Researcher: The target is an ester cyclase from Oceanospirillaceae: MDNKRLVRHFIDLTWNQGRHSIARSLLRRDFTYHASMIDEPMDFDGMVALINTIKAAMDDFSVSVEEILAEGDRVVTQSTFTGTLVRPLLGFEPSDRLLSLSAVTFWSIARGQIVDGQSQLDTAELARHIQRSSVRFTA

The starting design is a 93-residue minibinder: MSRREFFRRVRRLLRRAVRAIYENDEDTFQEAAKQARQLVIEAAPEGGVPLRDLLRVKRIVRALDDIFQEIQSGTGEDPYAELRRVVREAFGQ

This is the structural model for those sequences.
């Protein structure tokens, strides 16, 4: 399995399928994940907790890998997170809108196992979602 | 974009995606699926396409992706039966 297929499979097993026990087998024991809006890197148990928190607040949630590139032991994914918010999450209120948020994640692979992932969110998209929530409140 | 234009473009992309599955053409499938997802994302803030329609297309594209992965990995009970069911839903048979 090449490194691109490995990373795509990991994203699908976790974010889309919730098959975390299988997904753990793709990781090096000291795996870390860092999302740019979260101050501290987390282990896989922390990543699972994050995923579960997000999915519990959303309907029709999915992650799609739009672009994927690899060179040696590095993989980069551009992913889109989409869904509808049905419970309050991180200061956002539920709506009838389909939300989307893009992220670029840098992955490191060693000996066929994922070592780490470092995600950077599209801050302009996030700012627009925050602004839409504030406008609803003030109207 | 109008609802009529959205569905015209989506149907064309879904036909390409389905054909790519039957031809085992991963590159064509991935590009068609990506373009269909991009249409959903583009249409969402404009308000010209009802949410139900956006979600239906999103679900159809996801189902096609899952089916193709099952075909490529040799898993799934009968992915071509699943494919026929999704095609029926997508094209209104």
């Amino acid at each position: 399995m090449d490194n691109k297929r490995l990373v795509r499979h990991f994203i699908d097993l976790t974010w889309n399928q919730g098959r975390h026990s299988i997904a753990r087998s793709l990781l090096r024991r000291d795996f870390t994940y860092h999302a740019s809006m979260i101050d501290e890197p987390m282990d896989f148990d922390g990543m699972v907790a994050l995923i579960n928190t997000i999915k519990a607040a959303m309907d029709d949630f999915s992650v799609s890998v739009e672009e994927i590139l690899a060179e040696g032991d590095r993989v980069v994914t551009q992913s889109t997170f989409t869904g509808t918010l049905v419970r309050p999450l991180l200061g956002f209120e539920p709506s009838d809108r389909l939300l989307s948020l893009s992220a670029v994640t840098f992955w490191s692979i060693a000996r066929g196992q994922i070592v780490d992932g470092q995600s950077q969110l599209d801050t302009a998209e996030l700012a627009r979602h925050i602004q839409r929530s504030s406008v609803r409140f003030t109207a | 974009m109008s609802r009529r234009e959205f569905f015209r473009r989506v149907r064309r992309l879904l036909r390409r995606a389905v054909r790519a599955i039957y031809e085992n053409d991963e590159d064509t499938f991935q590009e068609a699926a990506k373009q269909a997802r991009q249409l959903v994302i583009e249409a969402a803030p404009e308000g010209g396409v009802p949410l139900r329609d956006l979600l239906r297309v999103k679900r159809i594209v996801r189902a096609l992706d899952d089916i193709f992965q099952e075909i490529q990995s040799g898993t799934g009970e009968d992915p071509y039966a699943e494919l026929r069911r999704v095609v029926r839903e997508a094209f209104g048979q």

How does it sit on the target?

Modeller: The structures and binding effects here may be plausible, but all are computed rather than measured. On binder helix 2, Lys34 and Arg37 form salt bridges with target Glu67 and Glu66 respectively, while Ile41 rests against target Ser100. On helix 3, Leu51 lies against target Asp96 and Leu98, and Leu55 against target Asp60. Binder Lys58 hydrogen-bonds to the target's Ser62, Thr82 and Asp60 backbone. Binder Arg62 pairs with target Asp12, which also has the binder's like-charged Asp66 nearby.

Researcher: With that binder as the template, what does Ile41Asp/Lys58Glu do?

Modeller: It ranks far lower. No reliable bound arrangement emerges, so the new contacts are unknown. Glutamate cannot donate the hydrogen bonds that Lys58 does, and aspartate puts a charge where Ile41 meets target Ser100. Either could be responsible.

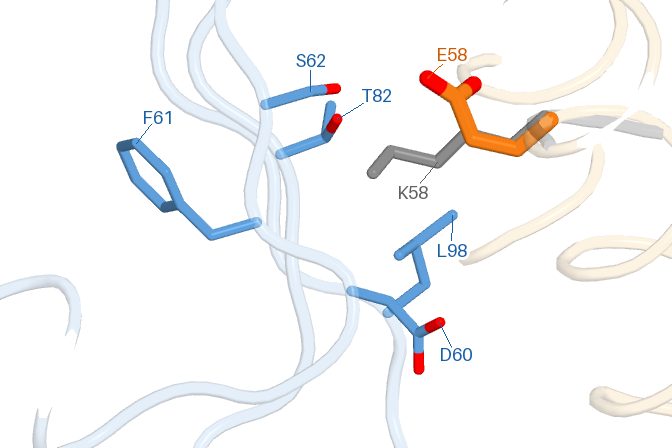
Lys58Glu overlaid on the template's pose, with the old side chain gray, the new one orange, and target Asp60, Ser62 and Thr82 blue. In every panel, a dashed line is a polar contact in that particular model; the discussion ignores those that don't recur across predictions.

Researcher: What about Asp53Glu/Arg62Asp?

Modeller: This is expected to hurt greatly, and the binder's placement becomes uncertain. Binder Asp53 has no lasting target contact, so the lost attraction between Arg62 and target Asp12 is the likelier cause, though the mutations are not separated.

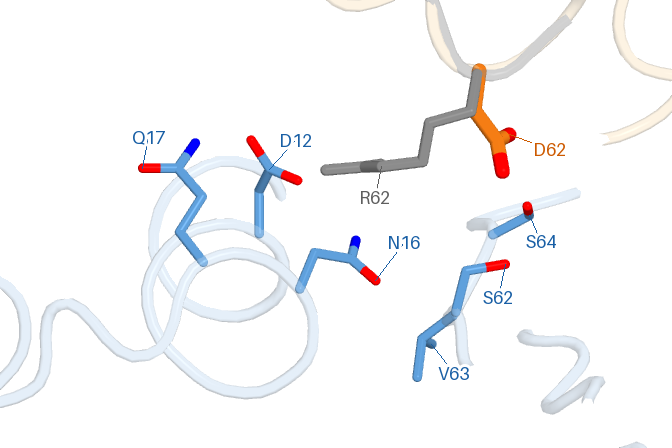
Arg62Asp overlaid on the template's pose, near target Asp12, Asn16 and Ser62.

Researcher: And Lys34Ser/Leu55Met?

Modeller: The pair is predicted to be strongly deleterious, with no trustworthy pose. Serine cannot keep the salt bridge to target Glu67, and flexible methionine may fit against target Asp60 less well than leucine.

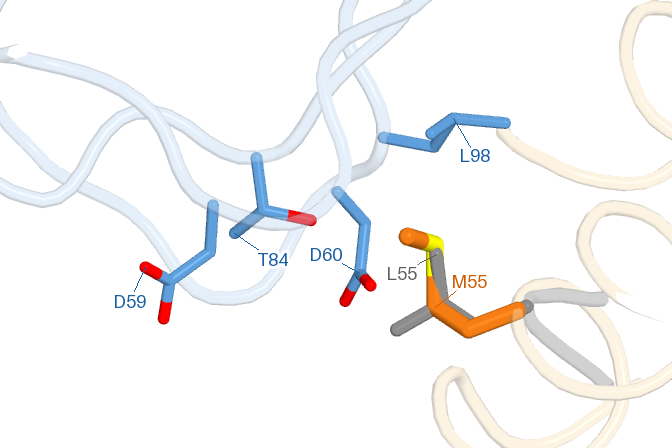
Leu55Met with target Asp59, Asp60, Thr84 and Leu98.

Researcher: How does Ala44Asp/Leu55Ala fare?

Modeller: It is expected to reduce affinity sharply, and how it would sit is unclear. Binder Ala44 just grazes target Leu98, so aspartate may bring a charge against a hydrophobic side chain. Shortening Leu55 probably also sacrifices packing against target Asp60.

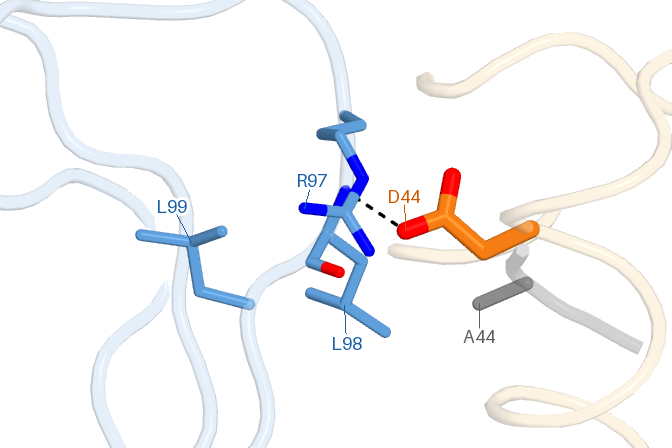
Ala44Asp with target Arg97, Leu98 and Leu99.

Researcher: What happens with Leu51Phe/Lys58Gln?

Modeller: The mutant ranks much lower and has no dependable placement. Phenylalanine may be too bulky for leucine's spot beside target Asp96 and Leu98. Glutamine can hydrogen-bond, but lacks the charge and reach that lysine brings to target Ser62 and Thr82.

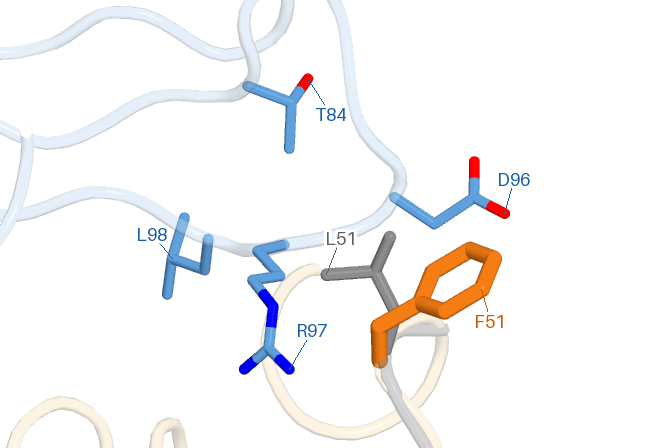
Leu51Phe overlaid on the template's pose, beside target Thr84, Asp96 and Leu98.

Researcher: And Arg62Gly/Leu64Ala?

Modeller: These are expected to hurt badly, leaving the pose unresolved. Glycine removes the side chain that meets target Asp12 and Asn16, and tends to destabilize helices. Binder Leu64 makes no persistent target contact, so any effect there may come through the binder's own fold.

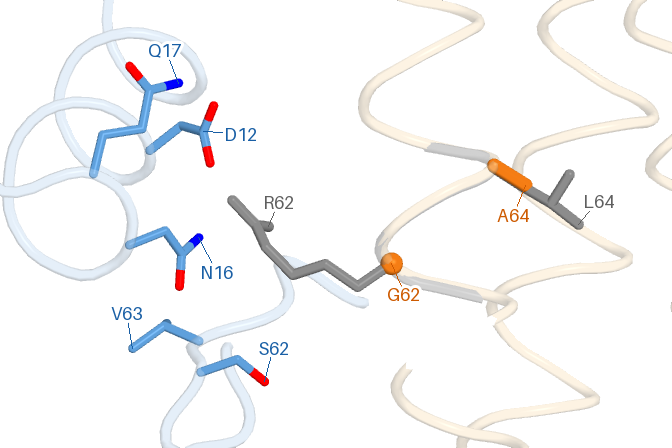
Arg62Gly/Leu64Ala overlaid on the template's pose, near target Asp12, Asn16 and Ser62.

Researcher: What does Glu5Arg/Lys58Arg do?

Modeller: It is predicted to be highly deleterious, again without a credible pose. Arginine keeps the charge at 58, but its broad, flat tip may not fit lysine's hydrogen-bonding site. Binder Glu5, on helix 1, does not steadily touch the target, although reversing its charge could also matter.

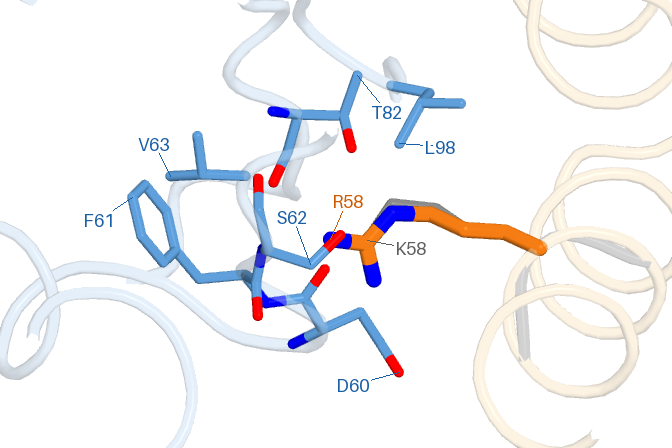
Lys58Arg overlaid on the template's pose, among target Asp60, Ser62 and Thr82.

Researcher: How about Asp65Tyr/Ser73Phe?

Modeller: This mutant ranks higher and becomes the template. Binder Asp65 has no stable target partner, whereas Tyr65 lies against target Arg8 and Asp12 and hydrogen-bonds to the latter. Replacing an acid with a neutral ring and a hydroxyl plausibly suits that carboxylate. Neither serine nor phenylalanine at 73 holds a target contact here, so the contacts point toward Tyr65 without isolating it.

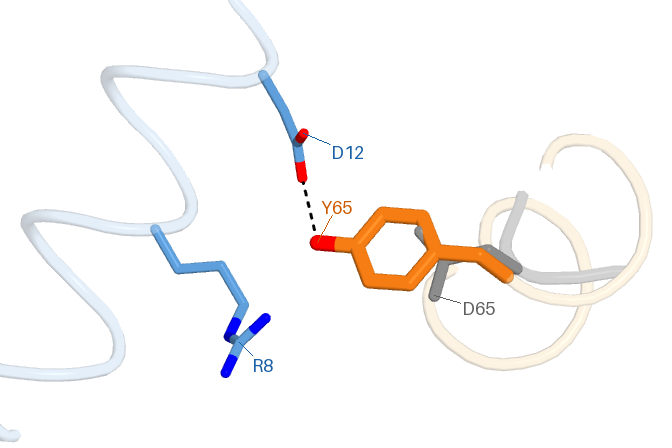
Asp65Tyr with target Arg8 and Asp12.

Researcher: On that template, what does Gln30Tyr/Gln69Met do?

Modeller: It is expected to reduce affinity. Both glutamines only brush the target, while Tyr30 settles against target Arg8 and Met69 against target Asp12. However, binder Arg62 loses its salt bridge, and Ile41 and Leu51 part from target Ser100 and Leu98 respectively. Binder Asp66 also comes close to target Asp12. These costs may outweigh the added packing and new hydrogen bonds to the target backbone.

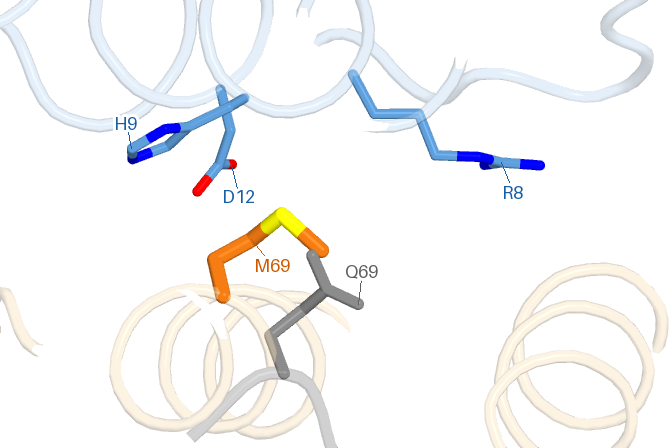
Gln69Met with target Arg8, His9 and Asp12.

Researcher: And Lys34Asn/Leu51Met?

Modeller: That ranks far lower. Asn34 trades the salt bridge with target Glu67 for a hydrogen bond to the backbone of target Val65. Met51 keeps target Leu98 but loses target Thr84 and Asp96, and binder Tyr65 loses its hydrogen bond. A neutral amide may be a poor substitute beside the target's glutamates, though the losses are widespread.

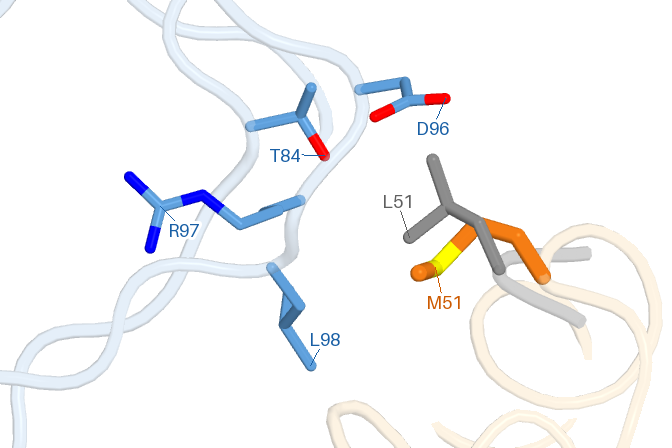
Leu51Met with target Thr84, Asp96 and Leu98.

Researcher: What is the prediction for Gln30Asp/Arg59Glu?

Modeller: It is expected to hurt severely. Asp30 gains a salt bridge with target Arg8, position 59 has no steady contact before or after, and binder Leu51 slips off target Thr84. Those contacts hardly explain so large a drop. One possibility is repulsion between Glu59 and the acidic patch around target Asp60.

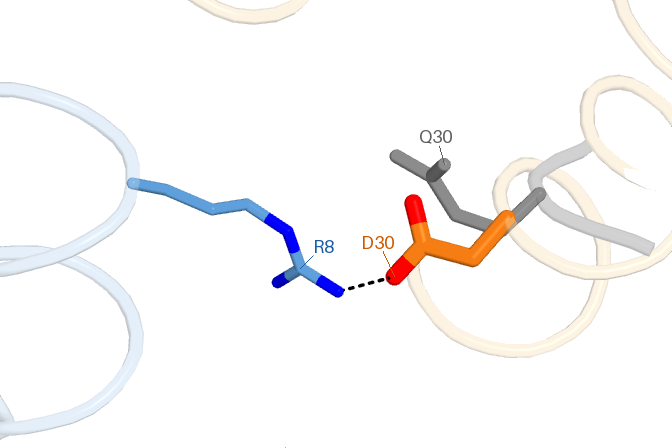
Gln30Asp with target Arg8.

Researcher: What about Pro45Ala/Phe73Thr?

Modeller: The combination is predicted to be deleterious. Binder Pro45's faint touch on target Arg97 disappears, as does Leu51's contact with target Thr84. Neither residue at 73 consistently reaches the target. The cause is unclear, though threonine's branched side chain is generally unfavorable in a helix.

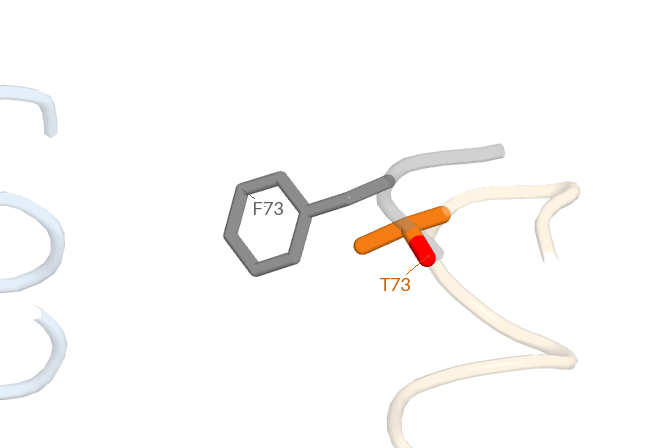
Phe73Thr, with no target residue close enough to be drawn.

Researcher: How does Arg37Lys/Arg62Phe compare?

Modeller: It ranks much lower. Lys37 stays against target Ser64 but loses the salt bridge to target Glu66. Phe62 lies along target Ser62, Val63 and Ser64, giving up arginine's salt bridge with target Asp12 and hydrogen bond to the Val63 backbone. The ring may cover polar groups without satisfying them, and binder Ile41 and Leu51 lose some packing too.

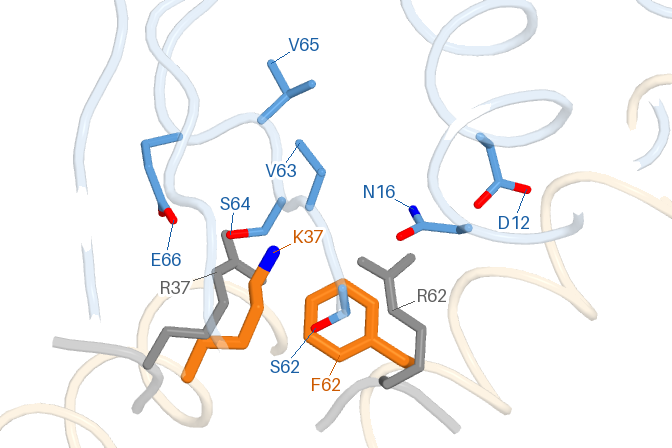
Arg37Lys/Arg62Phe with target Asp12, Ser62, Val63, Ser64 and Glu66.

Researcher: And Lys58Phe/Arg59His?

Modeller: A large reduction in affinity is expected. Phe58 rests against target Thr82 and Leu98 but cannot make lysine's hydrogen bonds. New hydrogen bonds from His59 to target Asp60 and from binder Gln30 to target Arg8 apparently do not compensate.

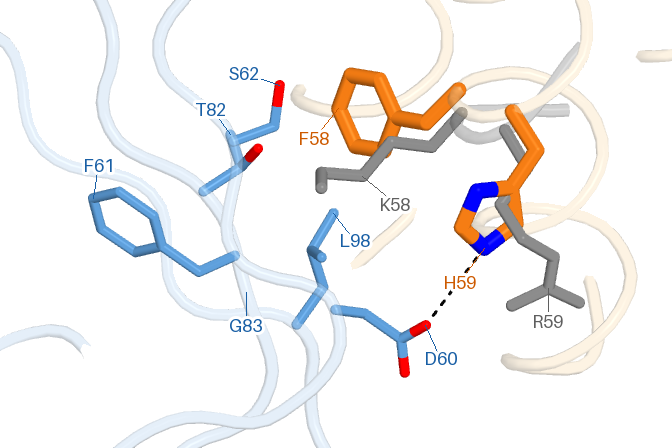
Lys58Phe/Arg59His with target Asp60, Ser62, Thr82 and Leu98.

Researcher: What does Arg62Asp/Gln69Met do?

Modeller: It is expected to enhance affinity, and becomes the template. Asp62 gives up arginine's contacts, including the salt bridge, and hydrogen-bonds to target Ser62. Met69 lies across target Arg8, His9 and Asp12, where glutamine makes only glancing contact. Binder Gln30 and Lys34 gain hydrogen bonds, while Arg37 loses its salt bridge and Leu51 some packing.

Both mutations also occur in lower-ranking mutants, so context seems to matter. Perhaps Tyr65 and Met69 together engage the helix around target Asp12 well enough to make the arginine dispensable.

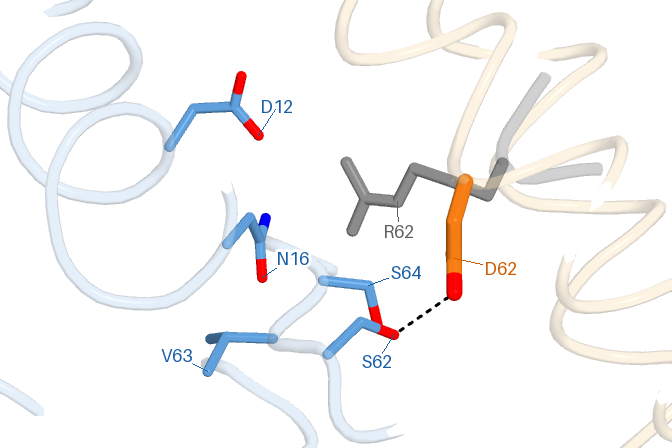
Arg62Asp with target Asp12, Asn16, Ser62 and Val63.

Researcher: From there, what about Asp66Arg/Gln72Leu?

Modeller: This mutant ranks lower. Arg66 removes a like charge near target Asp12 but scarcely reaches target Gln17, which Asp66 lies against. Leu72 cannot keep glutamine's hydrogen bond to target Arg5, and binder Glu70 loses its salt bridge with target Arg19. These losses may outweigh both the relieved repulsion and binder Arg37's restored salt bridge.

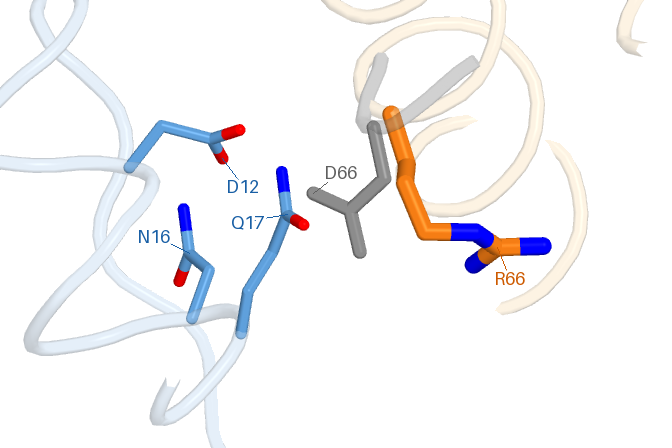
Asp66Arg with target Asp12, Asn16 and Gln17.

Researcher: Which design is best overall?

Modeller: The one carrying Arg62Asp/Asp65Tyr/Gln69Met/Ser73Phe. It ranks far higher than the start, and its interface is confidently predicted. Its sequence is: MSRREFFRRVRRLLRRAVRAIYENDEDTFQEAAKQARQLVIEAAPEGGVPLRDLLRVKRIVDALYDIFMEIQFGTGEDPYAELRRVVREAFGQ

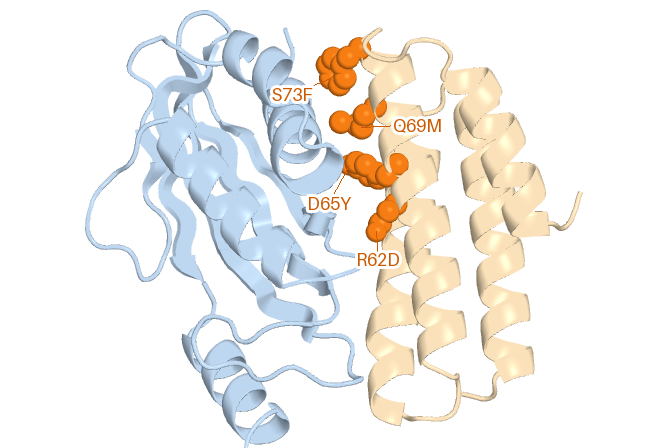
The final complex, with the target pale blue, the binder pale orange and the side chains that differ from the start as orange spheres.

Researcher: So what does this target want from a binder?

Modeller: The predictions favor polar partners along the target's strands. Binder Lys58 hydrogen-bonds to target Ser62, Thr82 and the Asp60 backbone, and binder Lys34 pairs with target Glu67. Every mutant replacing either lysine ranks far lower, though always with another mutation present. Nearby, the binder's aliphatic Ile41, Ala44, Leu51 and Leu55 cover target Thr82, Leu98, Asp96 and Thr84, while binder Arg59 pairs with target Asp60.

Against the target's first helix, they favor large, uncharged side chains: Tyr65 on target Asp12, Met69 across target Arg8, His9 and Asp12, and Phe73, which in the final design reaches target Arg5 and His9. Polar contacts border this patch, with binder Glu26 and Gln72 meeting target Arg5, Gln30 meeting target Arg8, and Glu70 meeting target Arg19. Binder position 62 seems to suit a polar side chain, arginine at first or aspartate alongside Tyr65 and Met69.

The predictions argue against acids at binder positions 41, 44, 58 and 59, and against trading the polar bonds at 58, 62 or 72 for hydrophobic contact, although each warning rests on paired mutations.